# Side-chain replacements in a minibinder against shikimate kinase

The starting design was an 85-residue helical minibinder that rested its first and third helices on a mostly helical surface of shikimate kinase from Bacteroidota. All structures and binding effects described here were computed, not measured.

Target sequence: MSKPVFLIGYMGSGKSTAGRKLARMLGYAFEDTDELIASMTGKTIEEIFDSEGEDAFRILEHSVIRSLAGRVNTVIATGGGAPCYFDNLSLMQRSGITVYIKLNPVSIVKRLSQSKTNRPLIKKIGHDQLLPWVTRHLEQRALFYEKAHIIFKGENPDLNELAGQIKSFRP

Starting binder sequence: HRQRELRREAWRELIKALRGMYRGDFGDFRAVLKRIRQLLDQFNDEESRRFRRIFESVIEFLEEQFREFFRRRRRRRHGRHHHHR

Folding the sequences together gives this model.
């Protein structure tokens, strides 16, 4: 039985897509914490923020991560903010292998601009301000992401290489 | 239909407990948690039972916060003052 694999990284890094593929390669189950929260509550993450507030979402997110920490043979994609709150990062690192799917800010902006799900954020910030904003926001969050056990380049990823790193990982 | 409504109701009760905790108001805390557990006991389809463990994890977190709040109040009532480093 193998420890869970937690994928962390900024919005737009493709954690869920990469995570599903990685789980198939490893013969593991796959979970996405945002999808679990949305399915459990019947609300989108945006709806939860609007109706219940960010604090409620972060507590729920923390509790979901705690509930998944005992899983085996499972790849878990987490939300972009998940490692930054409570003891979530420490918990994930004690219970499993943390993998940072790393993109540079230009790559993030490109992916956010191509995504329909991030259009409200882009409109709120403004096209000209998106890159500076993402750069600053990522710098703050990278303080958490860079502590991952494995840092993996998300631009054109070689998931066979990542699977190999995970299989050979020893704390 | 019924199972989805149970999950939504359990979520709404959980939000009441979270809001109380945020305000430092634990007056209805045990009653709200009891209500949530009663709703969880009615979960009977596979999807709802999958989510039960997550709901219970949130309850556990809330109970930890409640116990810590109670311990702090008991210590102050006994007149003990401890410096935090």
């Amino acid at each position: 039985m193998s420890k869970p694999v937690f994928l962390i990284g900024y919005m737009g890094s493709g954690k869920s897509t990469a995570g599903r593929k990685l789980a198939r390669m490893l013969g593991y189950a796959f979970e996405d914490t945002d999808e679990l929260i949305a399915s459990m509550t019947g609300k989108t993450i945006e709806e939860i923020f609007d109706s219940e507030g960010e604090d409620a979402f972060r507590i729920l997110e923390h509790s979901v991560i705690r509930s998944l920490a005992g899983r085996v043979n499972t790849v878990i994609a987490t939300g972009g903010g998940a490692p930054c709150y409570f003891d979530n990062l420490s918990l994930m690192q004690r219970s499993g292998i943390t993998v940072y799917i790393k993109l540079n800010p230009v790559s993030i902006v490109k992916r956010l601009s191509q995504s329909k799900t991030n259009r409200p954020l882009i409109k709120k910030i403004g096209h000209d301000q998106l890159l500076p904003w993402v750069t600053r926001h990522l710098e703050q969050r990278a303080l958490f992401y860079e502590k991952a056990h494995i840092i993996f380049k998300g631009e054109n990823p070689d998931l066979n290489e990542l699977a190999g790193q995970i299989k050979s990982f020893r704390p | 239909h019924r199972q989805r409504e149970l999950r939504r109701e359990a979520w709404r009760e959980l939000i009441k407990a979270l809001r109380g905790m945020y305000r430092g108001d634990f007056g209805d805390f045990r009653a709200v948690l009891k209500r949530i557990r009663q709703l969880l006991d009615q979960f009977n389809d596979e999807e709802s039972r999958r989510f039960r463990r997550i709901f219970e994890s949130v309850i556990e977190f809330l109970e930890e916060q409640f116990r810590e709040f109670f311990r702090r109040r008991r210590r102050r009532r006994h007149g003990r003052h401890h410096h935090h480093r």

On binder helix 1, Trp11 lay against target Thr41 and Leu60, Leu18 met target Ile59, and Arg19 paired with target Glu52. On helix 3, Phe51, Ile54 and Phe55 gathered around target Met40, Ser57 and Val58 faced target Ser63, and Phe61 touched target Ile59, His62 and Phe86. Salt bridges joined Arg50 to target Glu31, and Glu60 and Glu64 to target Arg66.

Each candidate was built on, and compared with, the best design so far, called the baseline. Residues are the binder's unless marked as the target's.

## Lysine in place of Arg50

Lysine at position 50 was predicted to improve binding, and was kept. It preserved the salt bridge to target Glu31, while Ile54 lost contact with target Leu36. These contacts did not explain the gain.

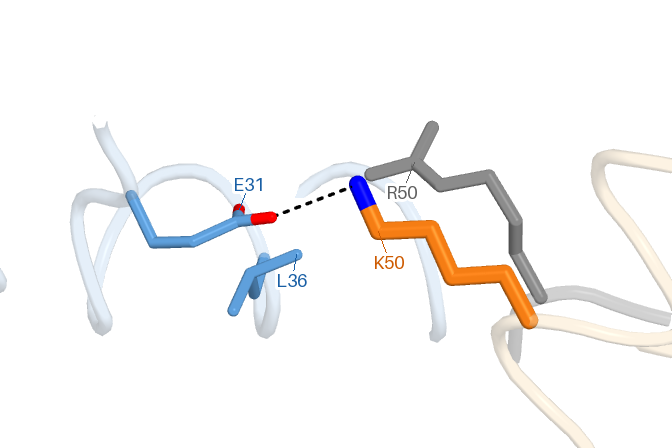
Lysine (orange) in place of Arg50 (gray), with target Glu31 and Leu36 (blue). Dashes in these pictures mark polar contacts in a single prediction; the description keeps to bonds found in a majority of the models.

## Isoleucine in place of Leu14

Isoleucine rendered the binder more potent in predicted binding, and was carried forward. Neither isomer touched the target steadily, and Arg19 lost its salt bridge, so the benefit may have arisen within the binder.

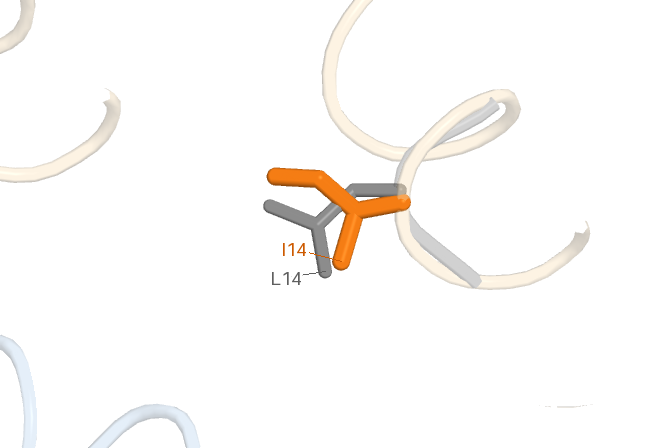
Isoleucine in place of Leu14, with no target residue near enough to draw.

## Phenylalanine in place of Trp11, glutamate in place of Lys50, tyrosine in place of Phe51

On this prediction, the three replacements would make binding weaker, and none was kept. Phe11 added contacts with target Lys43 and Glu52, and Tyr51 hydrogen-bonded to target Ser39. Glu50, however, lost the bridge to target Glu31. Placing an acid near another acid was a plausible cost, though it was not tested alone.

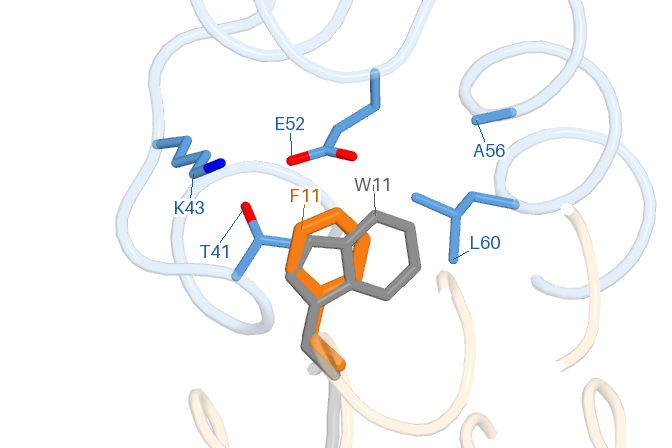
Phenylalanine in place of Trp11, with target Thr41, Lys43, Glu52, Ala56 and Leu60.

## Methionine in place of Phe51 and Phe55, aspartate in place of Glu64

Predicted binding strength for this candidate seemed far lower than for the baseline, which stood. The binder could not be placed reliably. Removing both rings from target Met40, or shortening the acid that reached target Arg66, could have contributed.

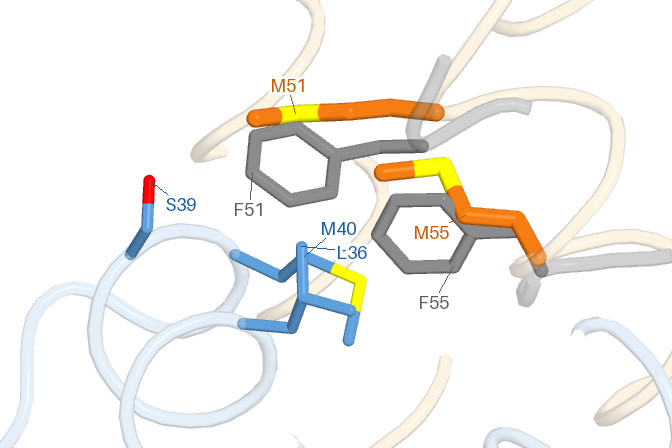
Methionine in place of Phe51 and Phe55, with target Leu36, Ser39 and Met40.

## Tryptophan in place of Phe55

Applied to the baseline, tryptophan strongly disfavored modelled binding and was dropped. It still touched target Met40; elsewhere, Glu47 lost a hydrogen bond to target Ser39, while Arg19 and Tyr22 gained contacts. The larger ring may have fitted poorly, but the contacts did not explain so large a loss.

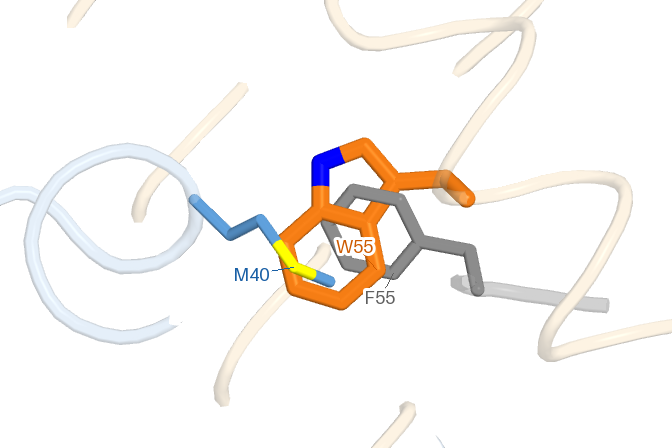
Tryptophan in place of Phe55, with target Met40.

## Alanine in place of Ile54

With alanine at position 54, computed binding deteriorated, so isoleucine stayed. The methyl group reached target Met40 but no longer target Val64, suggesting poorer coverage of this hydrophobic patch. Glu47 again lost its hydrogen bond.

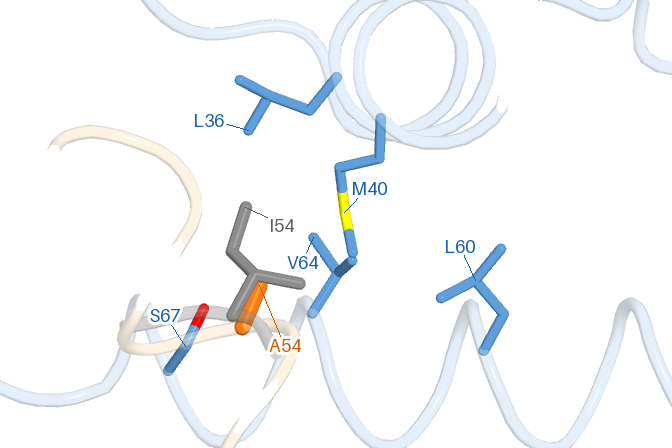
Alanine in place of Ile54, with target Leu36, Met40, Leu60, Val64 and Ser67.

## Glutamine in place of Val58

Glutamine was expected to impair binding severely and was discarded. Valine had simply rested on target Ser63, whereas glutamine added hydrogen bonds to target His62 and Ser63. The binder shifted, separating Leu18 from target Ala56 and Phe51 from target Leu36 as other contacts formed. The longer polar side chain apparently disturbed the overall fit.

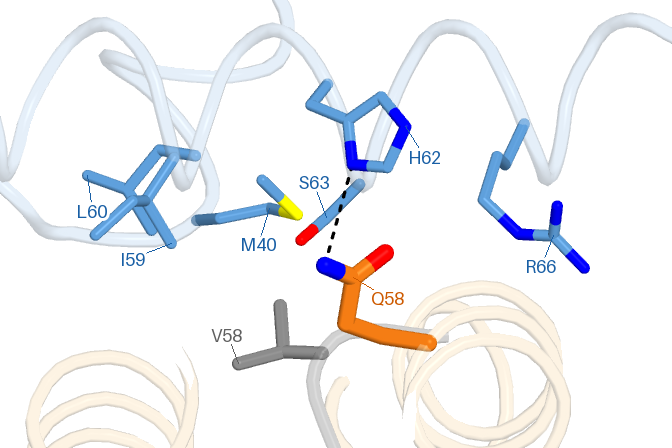
Glutamine in place of Val58, with target residues including His62 and Ser63.

## Phenylalanine in place of Trp11, tyrosine in place of Phe51, valine in place of Ile59

Together these rendered the binder more potent in the prediction, and all were adopted. Phe11 kept tryptophan's partners and added target Lys43. Tyr51 lost contact with target Leu36 but hydrogen-bonded to target Ser39, as Glu47 ceased to. Val59 made no steady contact, and Arg19 regained its bridge. The same aromatic pair had fared worse alongside Glu50, which cast suspicion on that glutamate, although Val59 also differed.

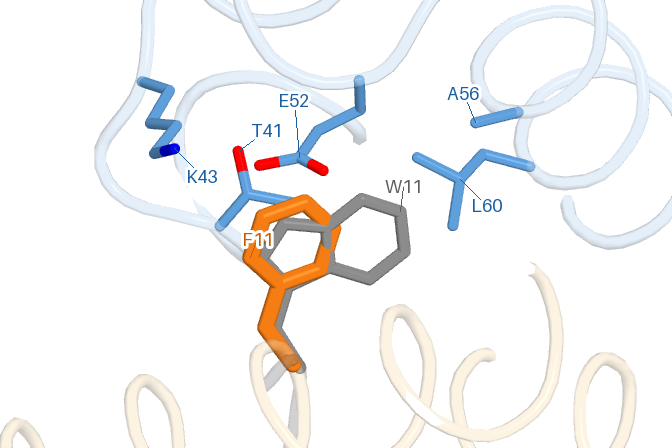
Phenylalanine in place of Trp11, with target Thr41, Lys43, Glu52, Ala56 and Leu60.

## Asparagine in place of Tyr51, valine in place of Ile54, methionine in place of Phe55

These replacements were predicted to make binding far weaker and were not kept. No dependable binding arrangement emerged. All three original residues had touched target Met40, so their combined replacement probably stripped away too much nonpolar packing.

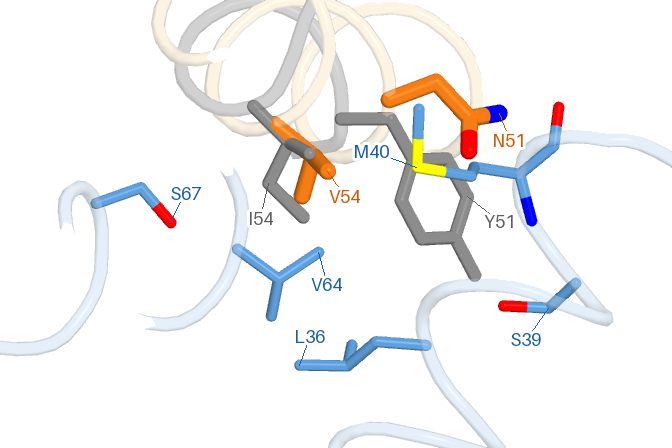
Valine in place of Ile54 and asparagine in place of Tyr51, overlaid on the earlier pose, with target Leu36, Ser39, Met40, Val64 and Ser67.

## Isoleucine in place of Leu18

Modelled binding strength with Ile18 seemed higher than for the baseline, and it was retained. Both isomers touched target Ala56 and Ile59, but Arg19 now hydrogen-bonded to the backbone of target Ser51. The different branching may have seated helix 1 better.

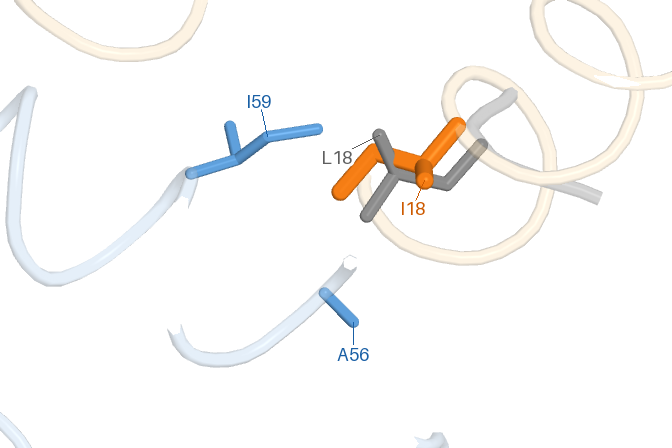
Isoleucine in place of Leu18, with target Ala56 and Ile59.

## Alanine in place of Val32 and Ser57, proline in place of Glu46, methionine in place of Ile54

Applied together, these favored predicted binding and gave a new baseline. Met54 kept the contacts with target Leu36, Met40 and Val64. Ala57 gave up a hydrogen bond to the backbone of target Ser63 but touched target Arg66, which Glu60 bridged again. Arg7 engaged target Ser39 and Met40, while Arg19 lost its backbone bond. Ala32 and Pro46 had no steady target partners. No single replacement could be credited.

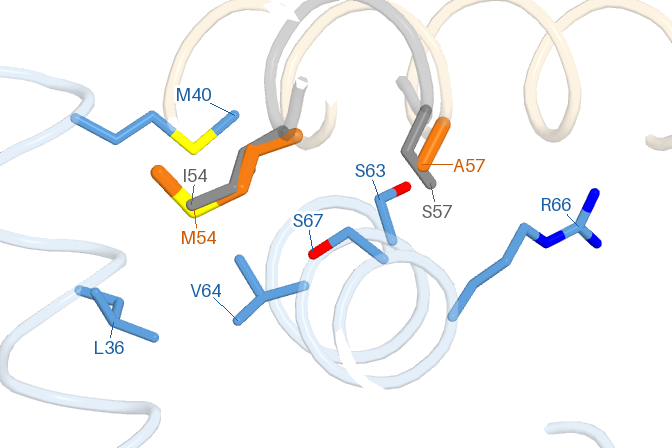
Methionine in place of Ile54 and alanine in place of Ser57, with target residues including Met40, Ser63, Val64 and Arg66.

## Tyrosine in place of Phe55

With tyrosine at position 55, expected binding deteriorated, and phenylalanine remained. The ring stayed against target Met40 and added a hydrogen bond to its backbone. That bond may not have repaid the cost of taking the hydroxyl out of water.

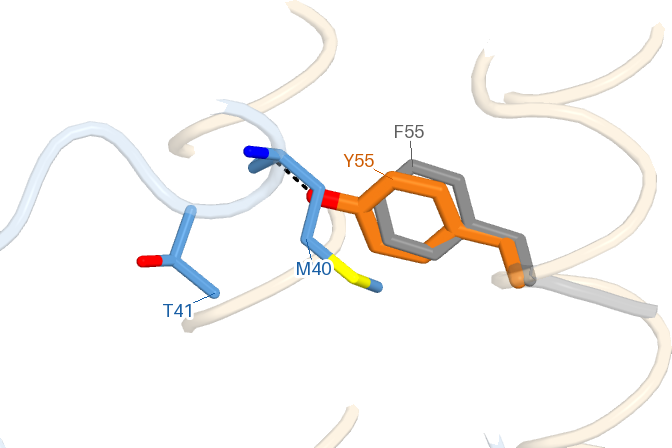
Tyrosine in place of Phe55, with target Met40 and Thr41.

## Glutamate in place of Arg72

This charge reversal made no appreciable difference to predicted binding and was not adopted. Neither side chain contacted the target steadily.

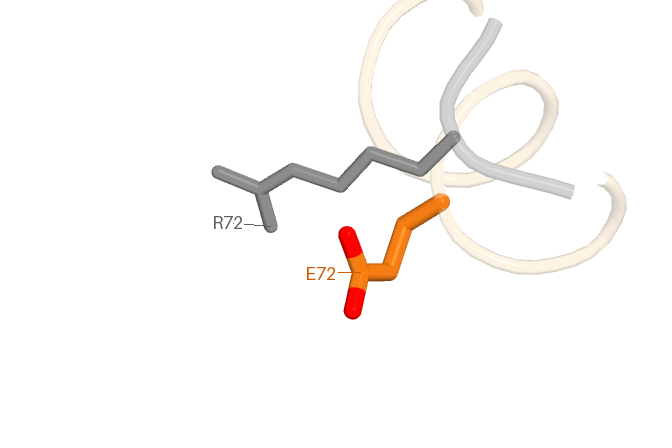
Glutamate in place of Arg72, with no target residue near enough to draw.

## Glutamate in place of Phe11

Glutamate rendered the binder far less potent in predicted binding and was rejected. The ring had lain against target Thr41 and Lys43; without it, the binder's placement became uncertain. Lost packing and repulsion from target Glu52 were both plausible causes.

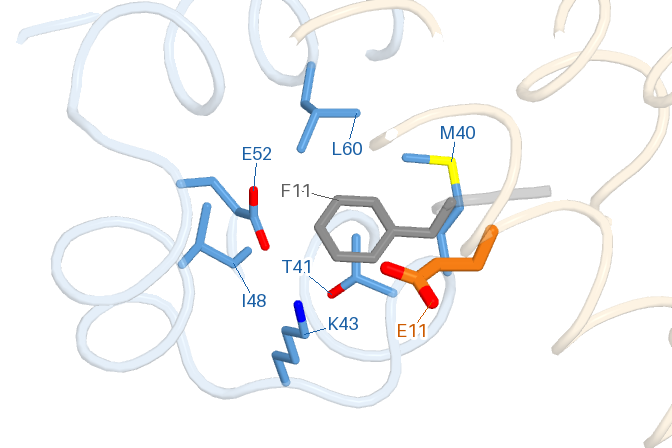
Glutamate in place of Phe11, with target residues including Thr41, Lys43, Glu52 and Leu60.

## Glycine in place of Asp28

On this prediction, glycine would leave binding about the same, so aspartate stayed. This helix 2 position had no steady target contact before or after.

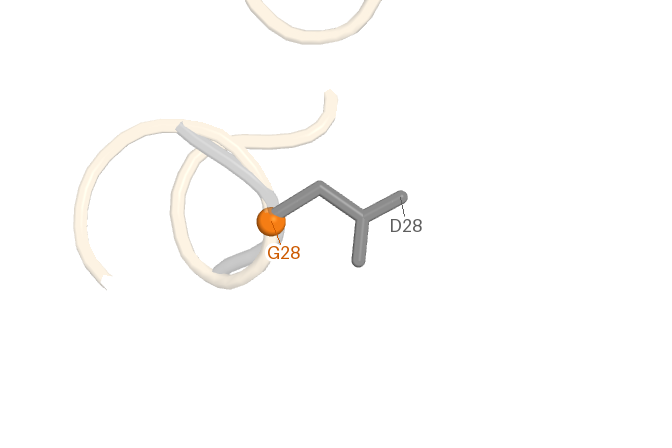
Glycine in place of Asp28, with no target residue near enough to draw.

## Valine in place of Leu6, lysine in place of Arg19, isoleucine in place of Phe61

Computed binding strength for this candidate seemed lower than for the baseline, which was retained. Lys19 only grazed target Glu52, losing the salt bridge. Ile61 gained target Ser63 but lacked the ring's reach to target Ile59 and Phe86. Either loss could have mattered; position 6 made no steady contact.

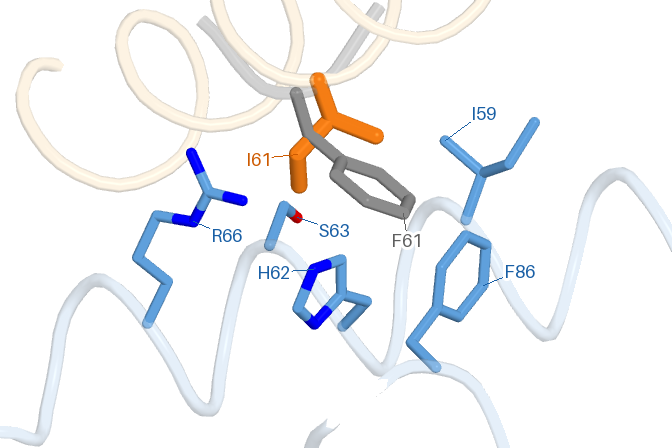
Isoleucine in place of Phe61, with target Ile59, His62, Ser63, Arg66 and Phe86.

## Alanine in place of Met54, aspartate in place of Phe69, histidine in place of Arg77

Applied to the baseline, these were roughly neutral for predicted binding and were not carried forward. Ala54 lost target Leu36 and Val64, while positions 69 and 77 remained without steady contacts. Tyr51 picked up target Leu36 and Lys50 bridged to target Glu31, perhaps offsetting a truncation that had been costly earlier.

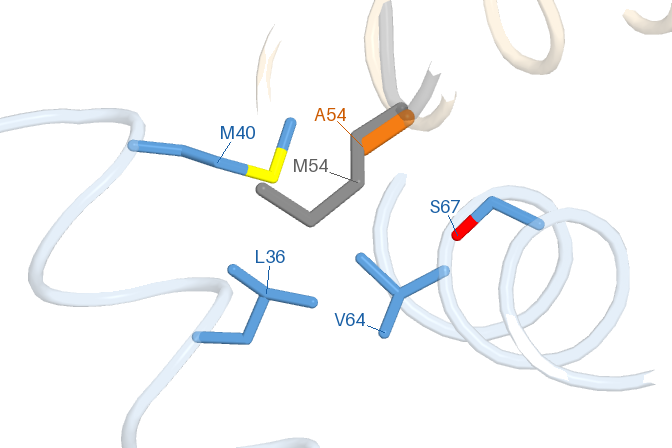
Alanine in place of Met54, with target Leu36, Met40, Val64 and Ser67.

## The final design

The best design was the candidate that introduced Ala32, Pro46, Met54 and Ala57, having inherited Phe11, Ile14, Ile18, Lys50, Tyr51 and Val59. It was predicted to bind far better than the start, through a confidently modelled interface.

Final binder sequence: HRQRELRREAFREIIKAIRGMYRGDFGDFRAALKRIRQLLDQFNDPESRKYRRMFEAVVEFLEEQFREFFRRRRRRRHGRHHHHR

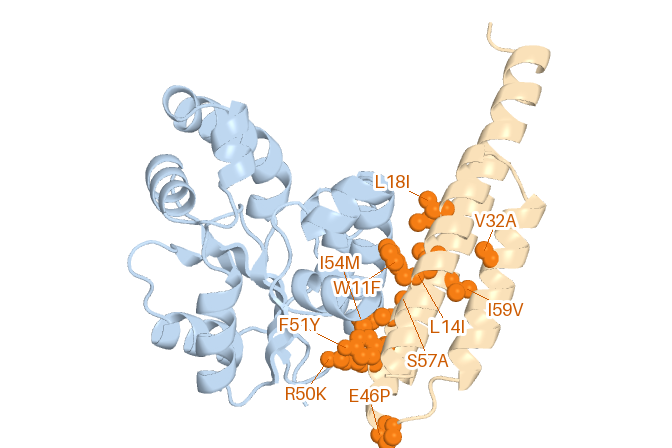
The final complex, with the target pale blue, the binder pale orange and side chains differing from the start as orange spheres.

## What this target wants from a binder

The predictions favored nonpolar cover around target Met40: an aromatic ring at binder position 51, isoleucine or methionine at 54, and phenylalanine at 55. They also favored a ring at 11, isoleucine at 18 and compact valine at 58. The best design kept Phe61 against target Ile59 and Phe86, Arg19 paired with target Glu52, and Glu60 and Glu64 paired with target Arg66. Near target Glu31, lysine was preferred at 50.

The predictions disfavored glutamate at 11, tryptophan or tyrosine at 55, glutamine at 58, and candidates lacking both rings at 51 and 55. Alanine at 54 was costly alone but tolerated in one combination. Added hydrogen bonds at 55 and 58 came with weaker predicted binding, suggesting that close nonpolar fit mattered more there.